User: The target is an XRE family transcriptional regulator from Rothia.

Target sequence: MSYKEQIARNVRAEMARQGLTQRELATVLNVSRQSVNSRLTCKVEFKVNELKLIADHLGIDVENLYKTSGAQVVAA

Starting nanobody, numbered straight along the chain: QVQLVESGGGLVQAEGSLRLSCLVSGDVFSIHNMGWYRQAPGKQREFVARILPGGDTFYADSVRGRFTISKDNSKKTLYLQMGSLQPEDTAVYYCRLITPSNYWGQGTQVTVSS

Computed backbone of the complex, before any changes:
């Protein structure tokens, strides 16, 4: 699994854990929903600032989005 | 330093309503996302609703249309108006100040009888 794929997988996991929809994510990133989908399906990489915006929005450390494996504690 | 105190839980019959309140100490209320989560017996804690500093709101599909999250910055209070309650809404409800430090309240029990 590529690093890009791992990041997208981590973002999708946090989205599911915290009820973040693609619509809300598009608002957070100030992009179209199509642009969100392109990132989530690994057609385009998430930018570093985009990952920071997601982490801030969800109240997690941005490092959680970069990890390659390990248990995720249930996000509050 | 930052403390969150929930109130307003209780026992209510199906189709009833409750309003939960969460009083937040400190000057951090207006600048962070806030949310409600719940944990039913034997289940993992789940997202219910989130409100952003600008007022935008987001809801879990299971509660959309029945619950309304709101806040009053002057009272430093987060609210969850719960309508059309069903037995599956029975849970401990927690408010959360969404930061990397993750501040949670102690929870308030909501029990919906059939």
């Amino acid at each position: 699994m590529s690093y890009k794929e791992q990041i997208a997988r981590n973002v999708r996991a946090e989205m599911a854990r915290q009820g973040l929809t693609q619509r809300e994510l598009a608002t957070v990133l100030n992009v179209s929903r199509q642009s969100v989908n392109s990132r989530l399906t690994c057609k385009v990489e998430f930018k570093v600032n985009e990952l920071k915006l997601i982490a801030d929005h969800l109240g997690i450390d941005v490092e959680n989005l970069y990890k390659t494996s390990g248990a995720q504690v249930v996000a509050a | 330093q930052v403390q969150l105190v929930e109130s307003g839980g209780g026992l209510v019959q199906a189709e009833g309503s409750l309003r939960l309140s969460c009083l937040v100490s400190g000057d951090v209320f207006s600048i962070h996302n806030m949310g409600w989560y719940r944990q039913a017996p034997g289940k993992q804690r789940e997202f219910v609703a989130r409100i952003l500093p600008g007022g935008d709101t987001f809801y879990a599909d299971s509660v959309r249309g029945r619950f309304t999250i709101s806040k009053d910055n002057s009272k430093k209070t987060l609210y969850l108006q719960m309508g059309s309650l069903q037995p599956e809404d029975t849970a401990v409800y927690y408010c959360r100040l969404i930061t990397p430090s993750n501040y949670w309240g102690q929870g308030t029990q909501v029990t919906v009888s059939s």

Expert: All structures and outcomes here come from computational prediction, and none has been measured.

User: I'm worried the binder substitution F58V might wreck binding. Should I be?

Expert: Yes, binding is predicted to worsen. Valine replaces an aromatic ring in CDR2 with a small branched group. Neither version docks reliably, so no particular contact can be blamed.

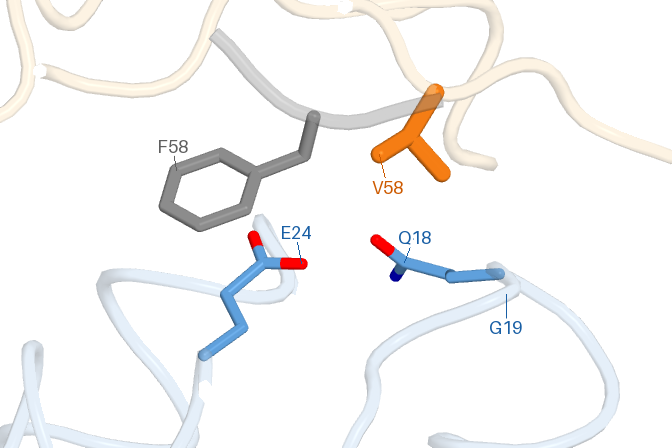
F58V beside target Q18, G19 and E24, with the old side chain gray, the new one orange and target residues blue. Only one of the repeated predictions is pictured each time, with dashes for its possible hydrogen bonds; the text counts only contacts that most of the models share.

User: Assume R50Y and T99V are introduced together. Is binding predicted to drop?

Expert: Yes, it's predicted to drop. CDR2 loses a positive charge and CDR3 a hydroxyl group. The placement stays uncertain, and the two effects can't be separated.

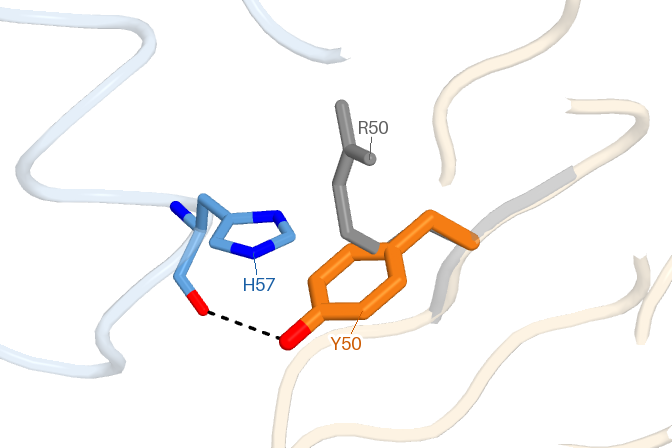
R50Y near target H57, with the old binder overlaid on the new pose.

User: What's your verdict on L52Q: a help, a hindrance or neither?

Expert: A predicted hindrance. A hydrophobic CDR2 side chain becomes polar, but there are no dependable contacts, before or after, to explain the result.

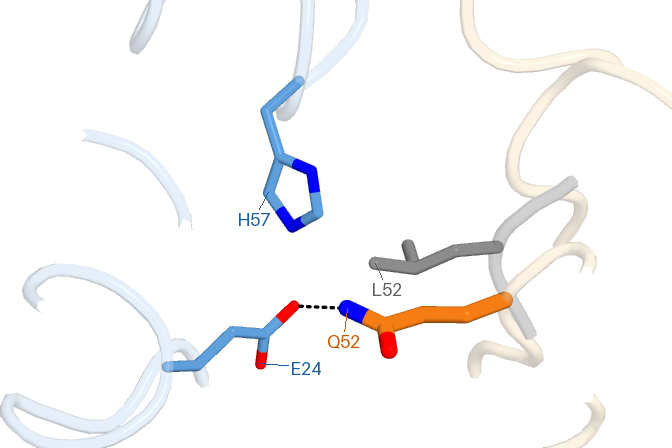
L52Q with target E24 and H57.

User: Should I worry that F58N might damage binding?

Expert: Yes, it's expected to weaken it. The binding mode remains unresolved. Polar asparagine and nonpolar valine both fall short of phenylalanine, which hints that size or aromatic character matters here.

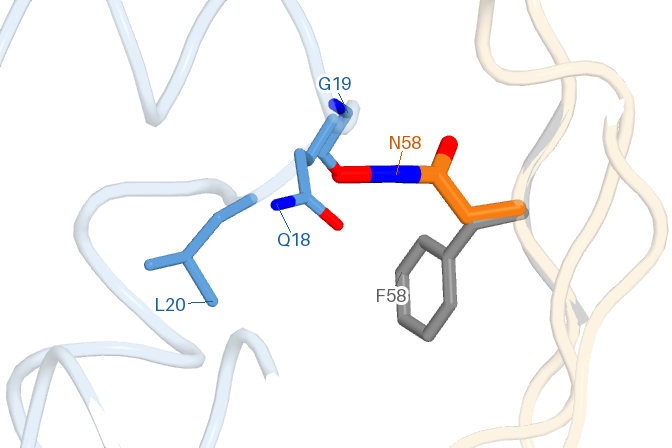
F58N near target Q18, G19 and L20, with the old binder overlaid on the new pose.

User: Suppose R50F goes in. Does predicted binding fall?

Expert: Yes, it falls in the model. Phenylalanine offers neither arginine's charge nor its hydrogen bond donors, though without a settled pose I can't say which is missed.

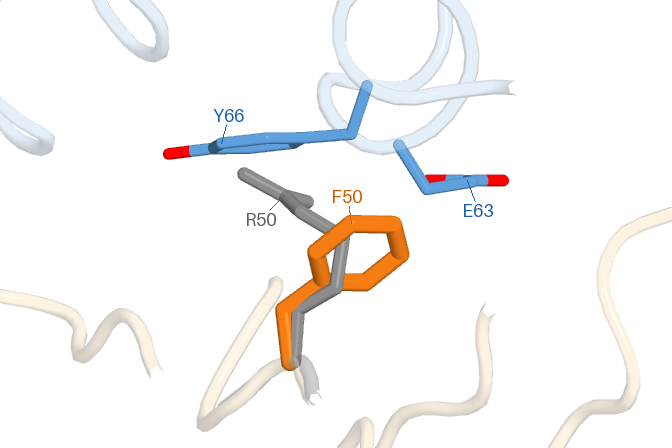
R50F near target E63 and Y66, with the old binder overlaid on the new pose.

User: Is R96M with T99H a help, a hindrance or neither?

Expert: A hindrance, by prediction. CDR3 loses an arginine and gains an imidazole ring, and the binder still finds no clear site. Either substitution could be responsible, so the starting design remains the current lead.

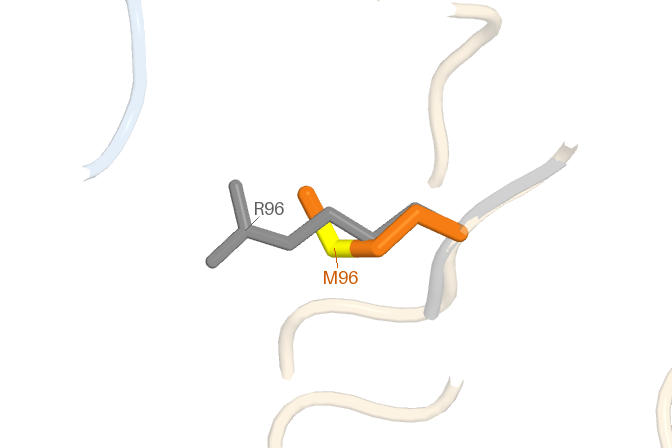
R96M with the old binder overlaid on the new pose and no target residue near enough to draw.

User: I'm worried I98Y might wreck binding. Should I be?

Expert: No, it's predicted to enhance it, and this step becomes the current lead. With isoleucine at this CDR3 position the docking is uncertain. With tyrosine a defined pose appears, and the ring rests against target L58, probably supplying a broad surface that helps seat the loop.

Other contacts can now be read. Binder R50 forms a salt bridge with target E24 and hydrogen bonds to the backbone of target Q18 and G19. Binder R96 hydrogen bonds to target Q18 and the backbone of target L58, while binder F58 lies against target E24.

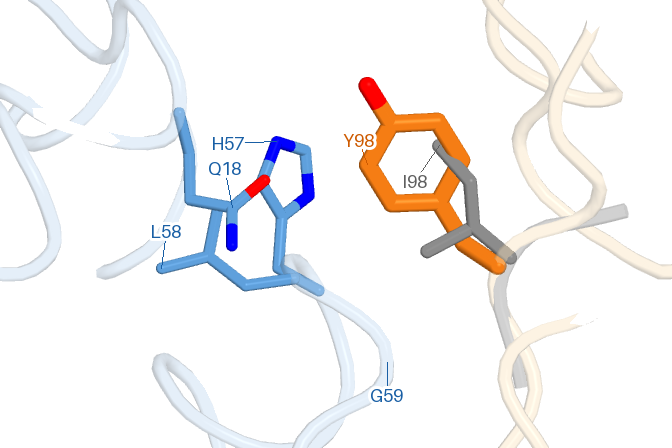
I98Y with target Q18, H57, L58 and G59.

User: Assume T99H is added to that lead by itself. Is binding predicted to drop?

Expert: Yes, predicted to drop. Binder T99 only grazes target G59, yet with histidine the pose becomes unreliable. So light a contact hardly explains the loss, and the larger ring may instead disturb CDR3.

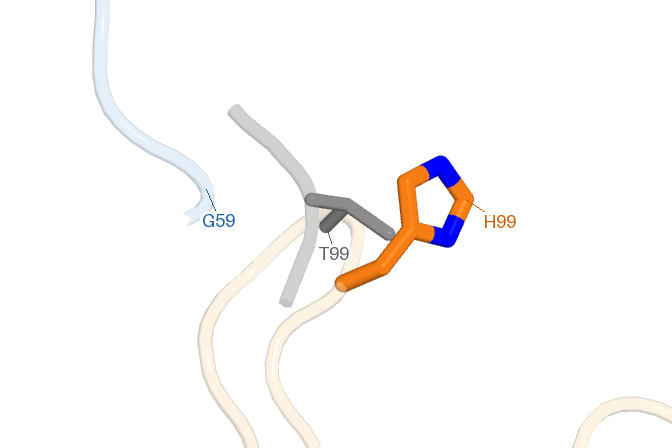
T99H with target G59.

User: Your verdict on F58L: help, hindrance or neither?

Expert: A major hindrance in the prediction. The binder's phenylalanine sits against target E24, and with leucine the docking loses definition. Hydrophobicity alone seems insufficient, which fits the valine and asparagine results.

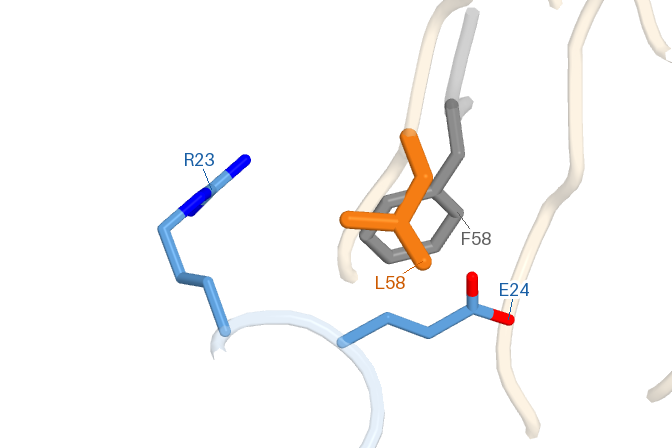
F58L with target R23 and E24.

User: Should I be worried about R50K together with R96Q?

Expert: Yes, binding is predicted to worsen sharply, and no trustworthy pose remains. Binder R50 bonds to target Q18, G19 and E24, and binder R96 to target Q18 and L58. Lysine keeps the charge and glutamine can still hydrogen bond, but neither has arginine's flat guanidinium group, which can hold several partners at once. The pair doesn't show which loss matters more.

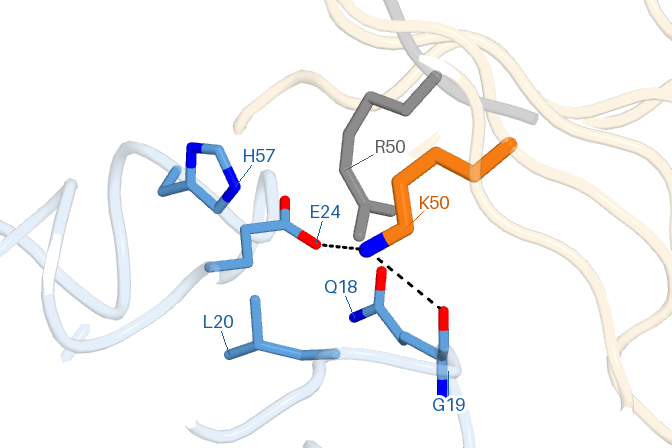
R50K with target Q18, G19, L20, E24 and H57.

User: Suppose R50H is introduced. Does predicted binding go down?

Expert: Yes, steeply, and the model can no longer place the binder with confidence. Histidine is shorter and mostly neutral, so it probably can't both pair with target E24 and reach the backbone of target Q18 and G19 as arginine does.

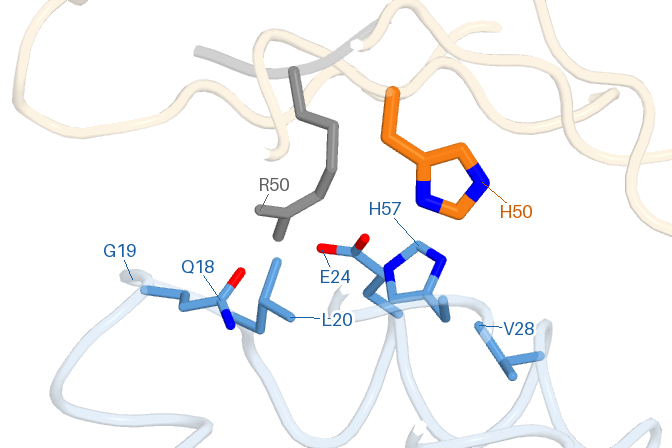
R50H with target Q18, G19, L20, E24, V28 and H57.

User: Would you call F58W a help, a hindrance or neither?

Expert: A large predicted help, and it joins I98Y in the current lead. Phenylalanine contacts only target E24, whereas tryptophan spreads across target R23, E24 and T27. Its wider ring probably covers the nonpolar parts of these helix side chains, which would also explain why smaller residues do poorly.

Elsewhere, binder Y98 now also rests on target G59, and binder R64 no longer sits near the like charge of target R23.

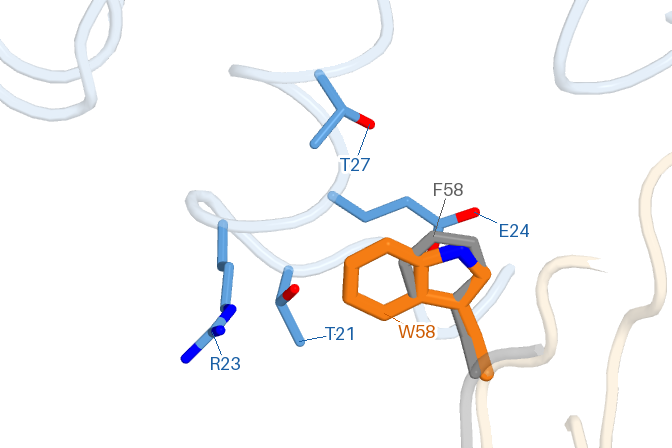
F58W with target T21, R23, E24 and T27.

User: I'm worried T99I might wreck binding. Should I be?

Expert: Yes, binding is predicted to suffer badly. Threonine just brushes target G59, and with isoleucine the pose is no longer dependable. That faint contact doesn't account for so large an effect.

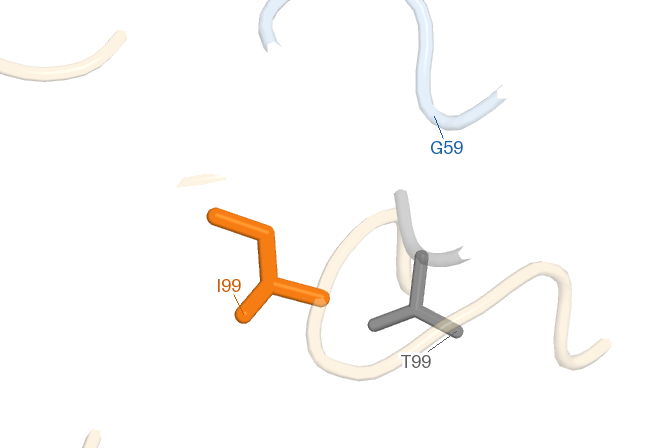
T99I near target G59, with the variant overlaid on the earlier design's pose.

User: Assume L52R and R96L are both introduced. Is binding predicted to drop?

Expert: Yes, it's predicted to drop a long way, and the binder shifts position. Binder L52 leans on target H57, while arginine there instead forms a salt bridge with target E24 and a hydrogen bond to the backbone of target G19. Binder R96 hydrogen bonds to target Q18 and the backbone of target L58 and G59, while leucine only skims target H57.

In the shifted pose, binder Y37 bonds to the backbone of target L58, and binder W58 bonds to the backbone of target R17 and lies against target Q18. But binder N33 loses its bonds to target H57, and binder F47 leaves target G19. The new contacts apparently don't repay the lost ones, though neither substitution can be blamed alone.

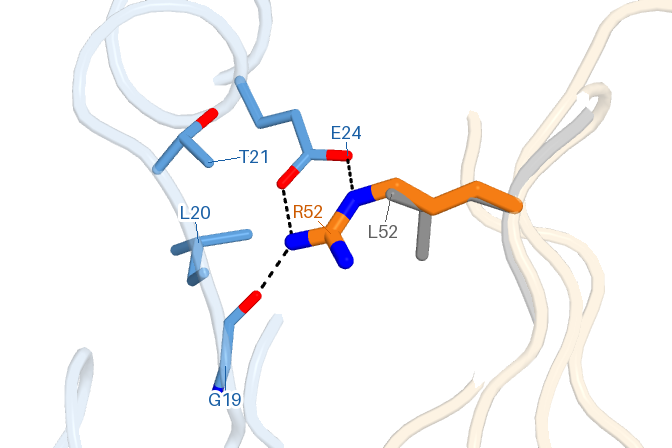
L52R near target G19, L20, T21 and E24, with the old binder overlaid on the new pose.

User: And N33H: a help, a hindrance or neither?

Expert: A serious hindrance, as modelled. Binder N33, in CDR1, hydrogen bonds to both the backbone and side chain of target H57. Histidine keeps the backbone bond but merely presses against the side chain, and the pose moves. The compact amide seems to suit this spot better than a ring.

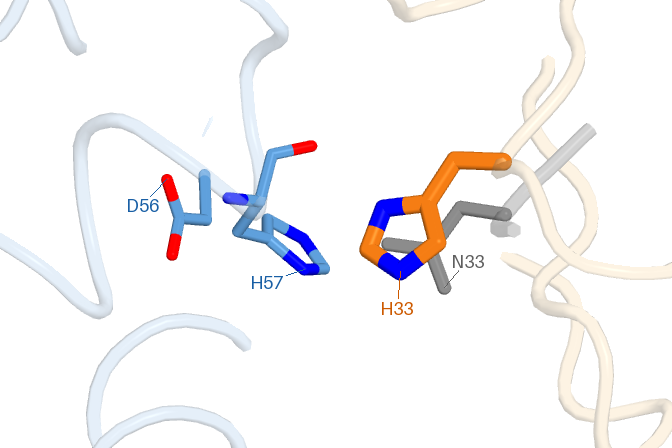
N33H with target D56 and H57.

User: Is there reason to worry about Y98W?

Expert: Yes, predicted binding gets much worse. Tyrosine lies over target L58 and G59, and with tryptophan the docking becomes uncertain. Since isoleucine also does worse, this site seems to need a ring of about tyrosine's size and shape.

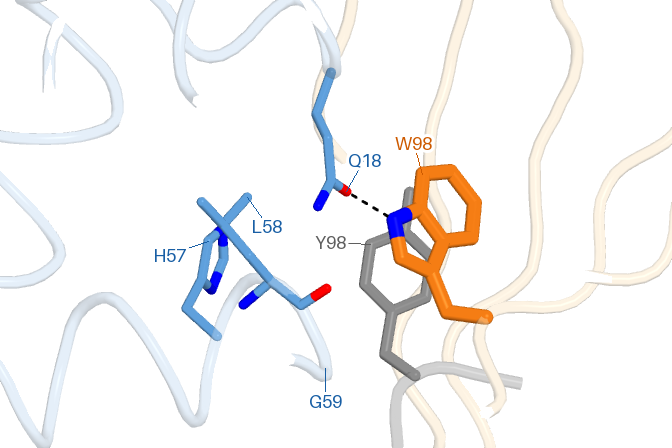
Y98W with target Q18, H57, L58 and G59.

User: Suppose R50P is made. Is binding expected to fall?

Expert: Yes, it's expected to fall heavily, leaving no reliable pose. Proline can supply neither the salt bridge to target E24 nor the hydrogen bonds to the backbone of target Q18 and G19. It may also distort the binder's strand.

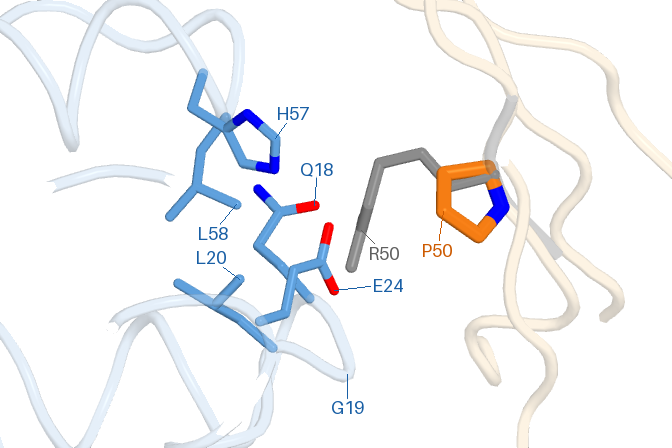
R50P near target Q18, G19, L20, E24, H57 and L58, with the variant overlaid on the earlier design's pose.

User: What's your verdict on M34L with T99I: help, hindrance or neither?

Expert: A predicted help, and both substitutions enter the current lead. Neither methionine nor leucine at CDR1 position 34 keeps a steady contact with the target, and I99 grazes target G59 just as threonine does. Binder R50 gains nonpolar contact with target E24, although binder R64 again approaches the like charge of target R23.

T99I alone is strongly unfavorable on the same lead, so M34L changes its effect. Position 34 usually points into a nanobody's core, and leucine may adjust how the loops sit. The contacts don't establish that, and M34L is never tried alone.

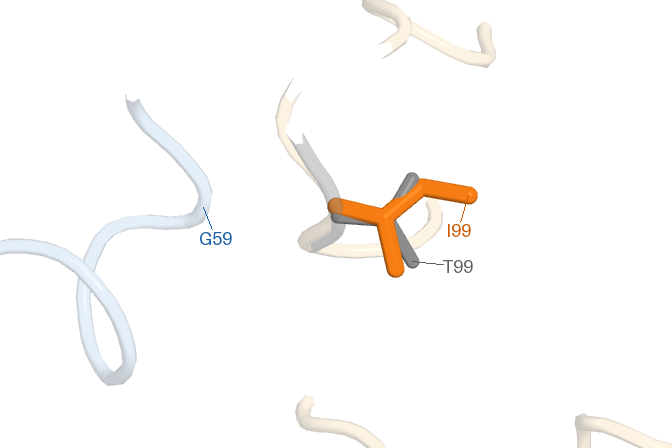
T99I with target G59.

User: Which design comes out best overall?

Expert: The one carrying M34L, F58W, I98Y and T99I. It has a confidently modelled interface and is predicted to bind far better than the start.

Its sequence is: QVQLVESGGGLVQAEGSLRLSCLVSGDVFSIHNLGWYRQAPGKQREFVARILPGGDTWYADSVRGRFTISKDNSKKTLYLQMGSLQPEDTAVYYCRLYIPSNYWGQGTQVTVSS

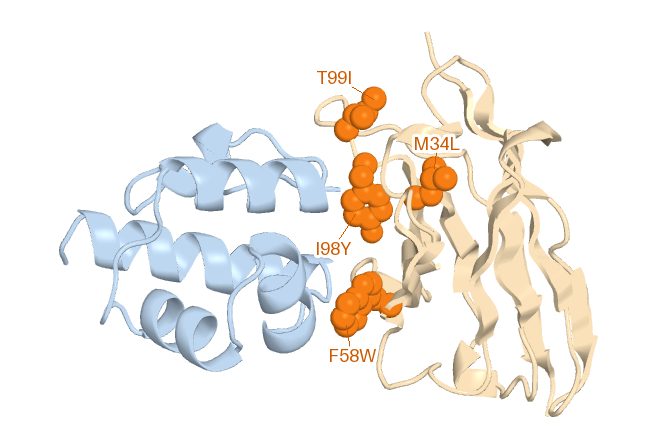
The whole final complex, with the target pale blue, the binder pale orange and side chains that differ from the start as orange spheres.

User: So what does this target want from a binder?

Expert: The predictions favor a binder that spans two patches, target Q18 to T27 and target H57 to I60, using aromatic rings for packing and hydrogen bond donors for the exposed backbone.

On the first patch, they favor tryptophan at binder position 58, covering target R23, E24 and T27, and arginine at 50, pairing with target E24 and the backbone of target Q18 and G19. The binder's framework adds Y37 and F47 around target Q18 and G19.

On the second, they favor tyrosine at binder position 98, over target L58 and G59, with asparagine at 33 and leucine at 52 against target H57. Binder R96 links the patches and looks worth keeping, though it is only ever replaced alongside another substitution. Binder P100 and W104 add packing on target I60 and A76, respectively.

The predictions argue against replacing R50, shrinking residue 58, making 52 polar, or putting histidine at 33 or 99 or tryptophan at 98. Isoleucine at 99 is favored only together with leucine at 34, so a substitution that fails alone can still be useful in combination.